# Side-chain substitutions in a nanobody against a bacterial cytidyltransferase

The target is a bacterial cytidyltransferase: MKYSMFIGRWQPWHDGHRWLIDQRLKNGKNVLICVREVDKDNSNPYDPLEVKRNIELQLKELVELEKVKVIIIPDIESVNYGRGVGYDIIEHVPPSEISKISATEIRKKLEGEEYE

The starting nanobody, numbered sequentially along its chain: EVQLVESGGGLVQPGRSLTLSCAASGFTVIDYIMGWYRQAPGKQRELVAAILGEEINYADSVKGRFTISRDNAKNSIYLQMNSLRPEDTALYYCAAVNWRTQKFYWGQGTQVTVSS

Predicted starting complex, target first:
Amino acid sequence: MKYSMFIGRWQPWHDGHRWLIDQRLKNGKNVLICVREVDKDNSNPYDPLEVKRNIELQLKELVELEKVKVIIIPDIESVNYGRGVGYDIIEHVPPSEISKISATEIRKKLEGEEYE
Amino acid sequence: EVQLVESGGGLVQPGRSLTLSCAASGFTVIDYIMGWYRQAPGKQRELVAAILGEEINYADSVKGRFTISRDNAKNSIYLQMNSLRPEDTALYYCAAVNWRTQKFYWGQGTQVTVSS
């Protein structure tokens, strides 16, 4: 069983991220979501286990069908490859309405709701 | 609107084979995650096999013995069950899952009984 791998912080998971994995799911591909293990700060308020749990909850049925798998990985600074790696490197370019979705803005809204 | 009709269940001896069929209407099987689930008395419903696009997933307990297939022209899926065991005795359900919304649609089920 082979997976289409996506690496990110997912702080938090949002519809732009859903659009991203949909580019492989729509063709029946299995998706592996790698959660980078980053330290908490203003841009990363959720620990990796919390991020993993949230994604798994939002994609519960896909996870149960083994179409989506979510793992935590050590943080990374580069992805390196040589000739003949045996997998594709694919860029998905979203339309403008998807590109506007911002994890930063979502986090700001959630902070505002908590104080209100 | 969405209908799934299973057929092909019955009583068979251990070691024999059986083919289940599921005819779908109200949607196109290639656009959905199509699958087989089973539920034995006193147990939870479990995934047996699923297909979307070219990707096929099997439960470990049936891998190598069961084969799922899809016939787009007949808008149907099949489950070929070889080397049947008494532990395979269950009510087998056809399922269709909208991968985008994760909504399930279920058939009525067809009984498979494996007994001497």

All structures and effects on binding described here are computed, and none has been tested by experiment.

## Round 1: Q102G

What happens when Q102G removes a side chain from the binder's CDR3 loop? The substitution is predicted to destabilize the complex severely. Q102 hydrogen-bonds to the backbone of target Q58, K60, E61 and L62 and rests against L59, E61 and L62. Glycine has no amide to offer this helix, which may be why the variant cannot be placed reliably on the target.

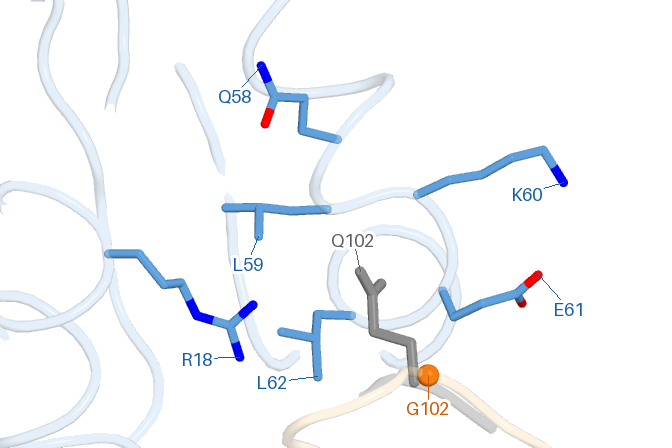
Q102G overlaid on the earlier pose, with the old side chain gray, the new residue orange, and target R18 and Q58 to L62 blue. Dashes in these pictures mark polar contacts in a single prediction; the text goes by what most predictions agree on, which may be fewer bonds.

## Round 2: E55Y

How does the binder respond to E55Y, which puts an aromatic ring in CDR2? A large destabilization is predicted. E55 lies against target G28 and forms a salt bridge with K29. Tyrosine is uncharged and perhaps too bulky for this target loop, though its own position is uncertain.

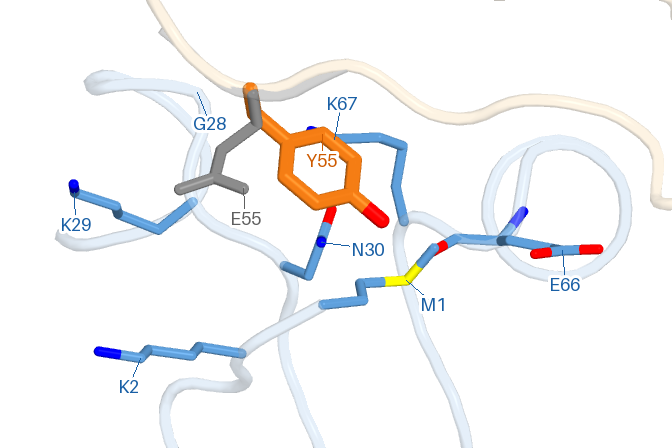
E55Y overlaid on the earlier pose, near target G28, K29 and N30.

## Round 3: R100F

Does CDR3 take a ring in place of a positive charge, as in R100F? This is predicted to destabilize the complex greatly. R100 makes a salt bridge with target D22 and a backbone hydrogen bond to R18. No dependable pose emerges with phenylalanine, which plausibly suits this charged helix poorly.

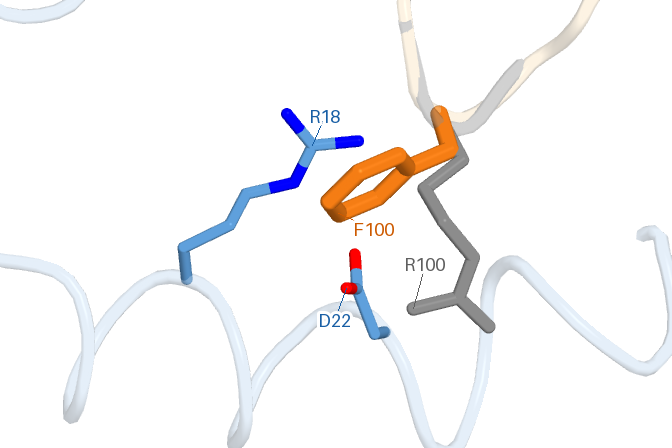
R100F overlaid on the earlier pose, beside target R18 and D22.

## Round 4: I33L

How much does shape alone matter in the CDR1 substitution I33L? The complex is predicted to be far less stable. I33 packs against target L65, while the variant has no clear binding arrangement. The two side chains are equal in size, so the fit may depend on isoleucine branching closer to the backbone.

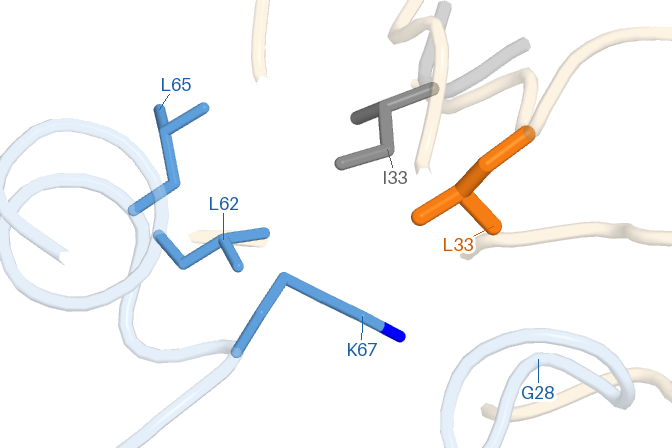
I33L with target G28, L62, L65 and K67.

## Round 5: Q102N

What if CDR3 keeps its amide on a shorter side chain, with Q102N? Strong destabilization is predicted, and the binder's placement becomes unreliable. Asparagine is one methylene shorter and probably cannot reach the backbone groups that glutamine engages between target Q58 and L62.

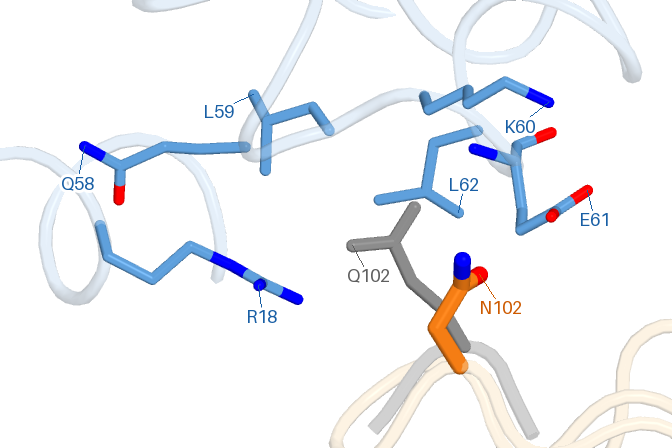
Q102N overlaid on the earlier pose, with target R18 and Q58 to L62.

## Round 6: E55D

What comes of E55D, which shortens the CDR2 side chain but keeps its charge? It is predicted to destabilize the complex sharply. Without a trustworthy pose, there is no telling whether the contacts with target G28 and K29 survive. Charge alone appears insufficient, and length probably matters.

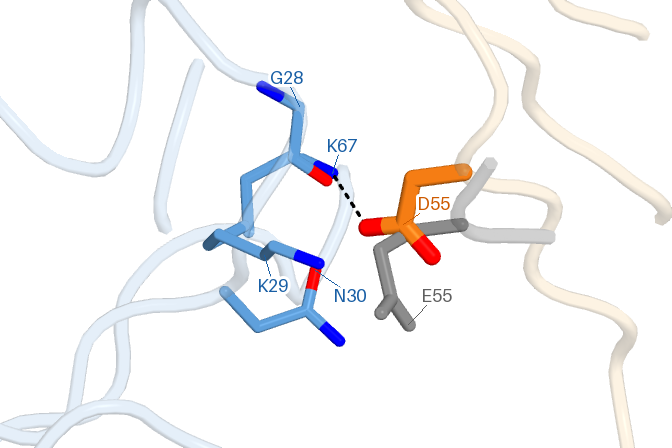
E55D with target G28, K29, N30 and K67.

## Round 7: N57W

How does a much larger CDR2 side chain fare in N57W? The prediction is a far less stable complex. N57 touches target M1 and hydrogen-bonds to the backbone of L65. Tryptophan may crowd a site suited to a small polar group, but the model is too uncertain to show this.

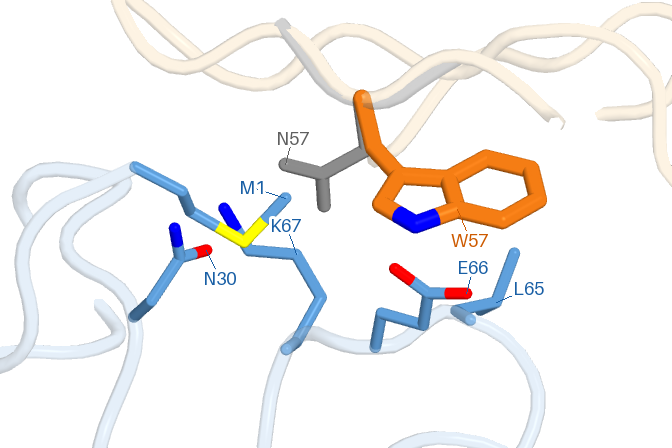
N57W overlaid on the earlier pose, near target M1, L65 and E66.

## Round 8: W99D

What follows when W99D trades a large CDR3 ring for a small acid? The trade is predicted to destabilize the complex heavily, leaving no credible pose. W99 spreads across target D22, L25 and K26 and makes a backbone hydrogen bond to R18. Aspartate would cover little of that helix and might repel D22. The starting design remains the incumbent, the best so far.

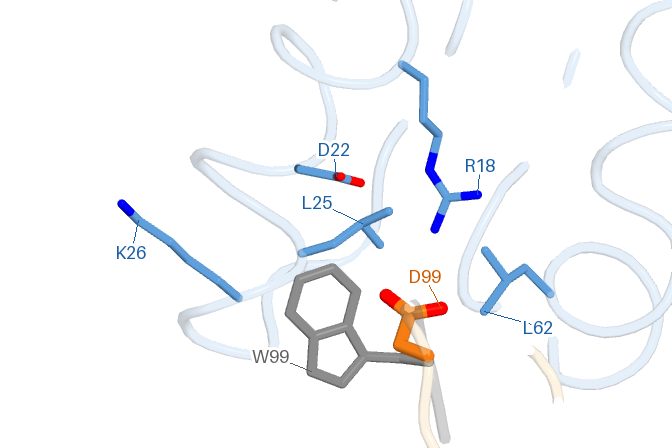
W99D overlaid on the earlier pose, with target R18, D22, L25 and K26.

## Round 9: G53L

What does adding a side chain to CDR2 through G53L do? It is predicted to stabilize the complex, and the variant becomes the incumbent. Glycine only grazes target N27 and G28, whereas leucine packs against both, presumably filling unused space. Elsewhere, binder framework residue Y37 now meets target L65, and binder N57 gains a hydrogen bond to the backbone of target E66.

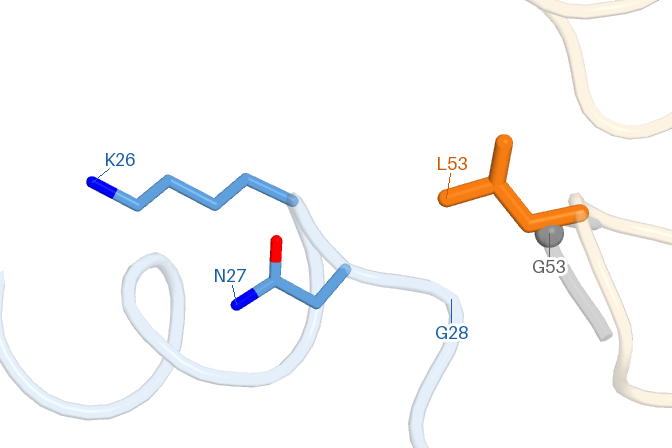
G53L with target K26, N27 and G28.

## Round 10: Y58K and Q102H

How do Y58K in CDR2 and Q102H in CDR3 act together? They are predicted to destabilize the complex greatly and are dropped. Binder Y58 only brushes target E66, while Q102 bonds extensively to the helix around target E61. The variant cannot be positioned with confidence. Histidine is the likelier cause, given the other results at 102, but neither substitution is tested alone.

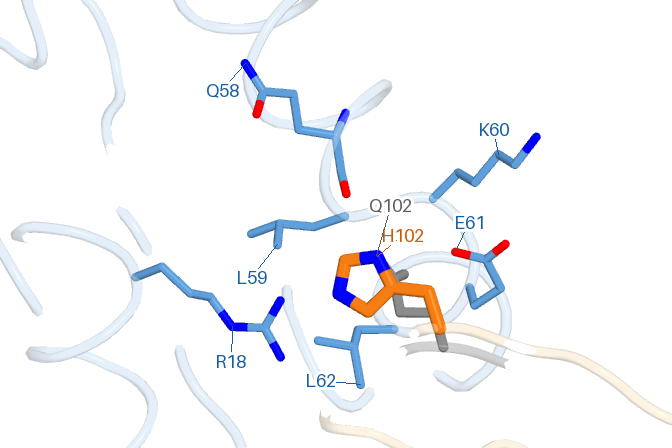
Q102H with target R18 and Q58 to L62.

## Round 11: A50V and L52Q

What is the effect of pairing A50V with L52Q in CDR2? A large stabilization is predicted, and both join G53L in the incumbent. Valine, like alanine, scarcely reaches target L65. Glutamine keeps leucine's packing against target G28 and K67 and adds hydrogen bonds to K67 and the backbone of L25.

Binder F104 also gains contact with target L65, although binder L53 loses its packing against G28 and binder N57 its bonds to the target backbone. Glutamine's new bonds are an appealing explanation, but the credit cannot be divided between the substitutions.

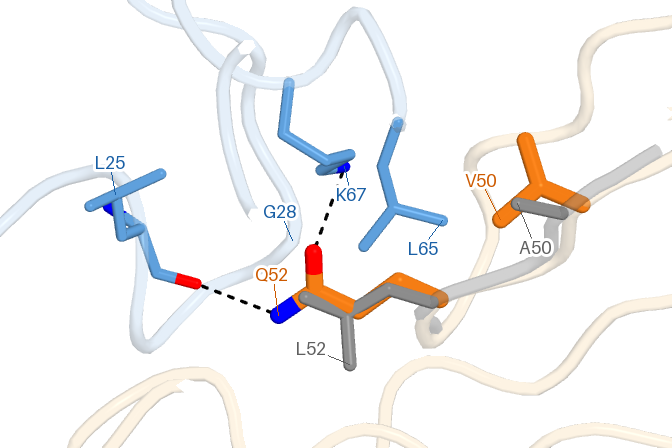
L52Q and A50V with target L25, G28, L65 and K67.

## Round 12: Q52Y and F104R

Where do Q52Y in CDR2 and F104R in CDR3 lead? The complex is predicted to be much less stable, so the incumbent stands. The pair removes the amide that bonds to target L25 and K67 and the ring that lies against E61 and L65. Tyrosine may be too large for its site, but no convincing pose results and either change could be responsible.

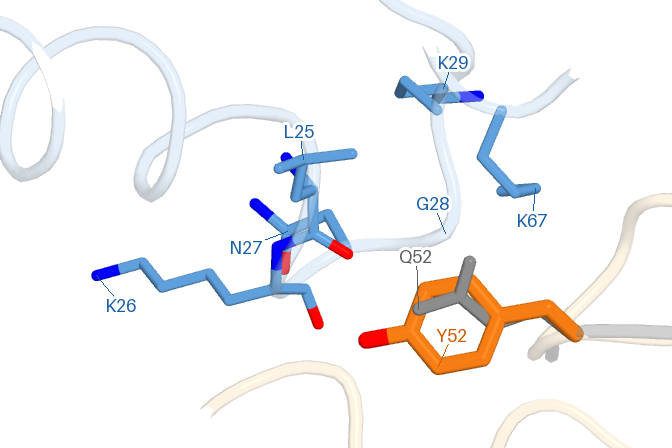
Q52Y overlaid on the earlier pose, near target L25, G28 and K67.

## Round 13: Q52N

Does shortening the CDR2 amide with Q52N make a difference? It is predicted to destabilize the complex, and Q52 stays. Asparagine still packs against target G28 and K67 and hydrogen-bonds to K67, but the bond to the L25 backbone disappears. Glutamine's extra reach therefore seems useful.

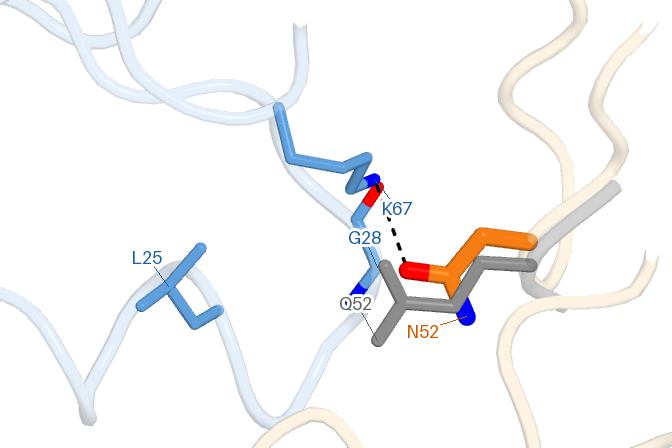
Q52N with target L25, G28 and K67.

## Round 14: F104K

What happens when F104K replaces a CDR3 ring with a flexible, positive side chain? Stabilization is predicted, and K104 enters the incumbent. Phenylalanine's packing against target E61 and L65 gives way to a salt bridge with E61. Pairing with that acid's charge is apparently worth more than covering it with a nonpolar ring.

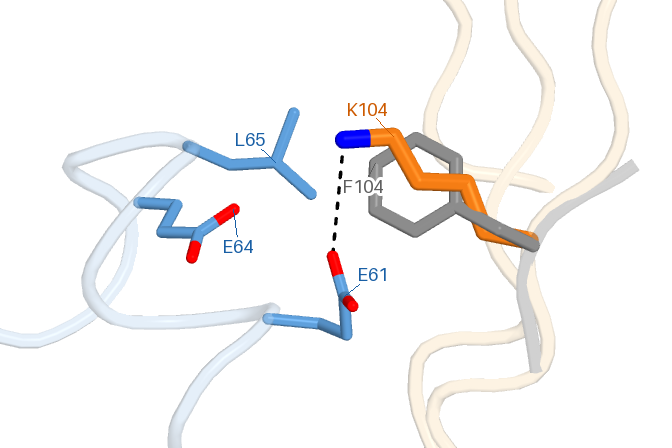
F104K with target E61, E64 and L65.

## Round 15: V97I and R100T

How does CDR3 respond to V97I combined with R100T? The pair is predicted to destabilize the complex and is not kept. Position 97 still touches target L65, and position 100 retains its backbone hydrogen bond to target R18. Binder K104 gains packing against target E61, while binder I33 loses contact with target K67. These small shifts do not clearly explain the result.

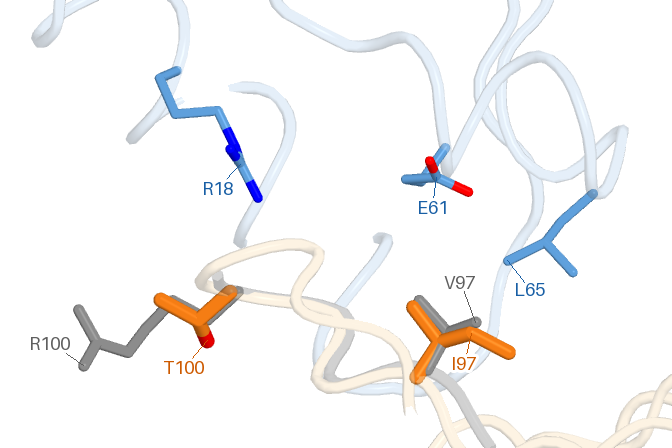
V97I and R100T with target R18, E61 and L65.

## Round 16: V97Y

What does an aromatic ring bring to CDR3 in V97Y? It is predicted to destabilize the complex severely, so V97 remains. Valine packs against target L65, and tyrosine extends that contact to E61 and L62.

Its binder neighbors pay a price: W99 loses target L25, R100 loses its backbone bond to R18, and Q102 gives up the Q58 backbone while gaining a hydrogen bond and packing with R18. The ring probably displaces the loop, showing how a residue can gain contacts while the interface suffers.

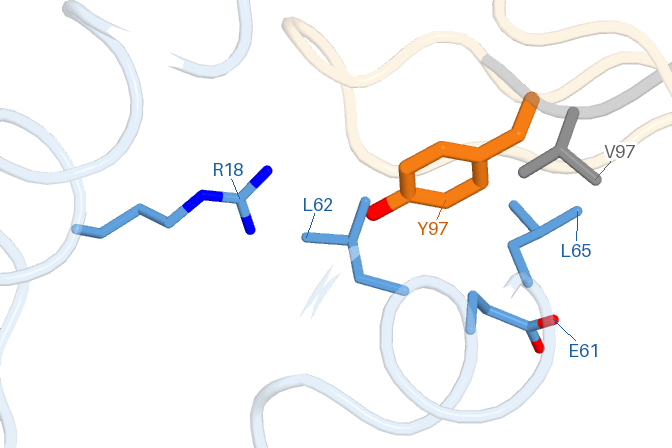
V97Y with target R18, E61, L62 and L65.

## Round 17: Q52E and E55Q

What if the amide and acid in CDR2 change places, through Q52E and E55Q? A less stable complex is predicted, and the incumbent holds. E52 forms a salt bridge with target K67 and still touches G28, but loses the packing against K67 and the bond to the L25 backbone.

Binder Q55 only skims the target loop where E55 packs against G28, and binder I33 loses target K67. Glutamate cannot donate a hydrogen bond as glutamine does, which may matter at 52, though either substitution could contribute.

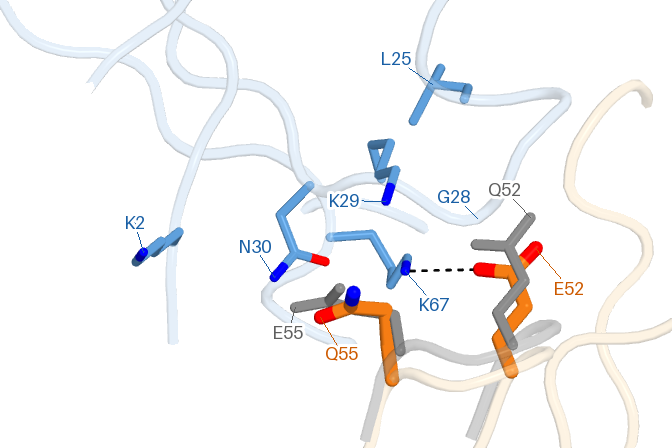
Q52E and E55Q near target L25, G28, K29 and K67.

## The resulting design

The best design of the series carries A50V, L52Q, G53L and F104K, and is predicted to form a far more stable complex than the starting nanobody.

Its sequence is: EVQLVESGGGLVQPGRSLTLSCAASGFTVIDYIMGWYRQAPGKQRELVAVIQLEEINYADSVKGRFTISRDNAKNSIYLQMNSLRPEDTALYYCAAVNWRTQKKYWGQGTQVTVSS

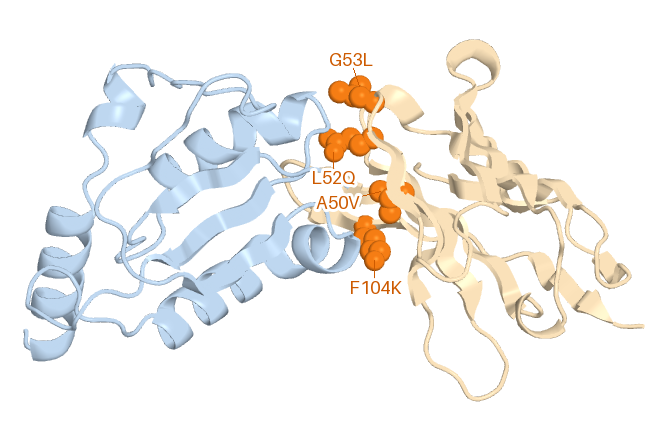
The whole final complex, with the target pale blue, the binder pale orange and the side chains that differ from the start as orange spheres.

## What this target wants from a binder

The predictions favor amides long enough to reach the target's helical backbone: binder Q102 for the stretch from Q58 to L62, and binder Q52 for L25. They also favor a broad aromatic side chain at 99 over target D22, L25 and K26, and lysine at 104 opposite target E61.

Target L65 is the nonpolar center of the modeled site, surrounded by binder I33, Y37, L47 and V97, with V50 at its edge. Along the target's loops, the preferred binder residues are leucine at 53, glutamate at 55 and a small amide at 57. E55 and R100 are both retained, yet their initial salt bridges are absent from the final model, so their value may not rest on charge pairing.

The predictions argue against shortening the side chains at 52, 55, 99 or 102, moving the branch point at 33, and placing aromatic bulk at 55, 57, 97 or 100.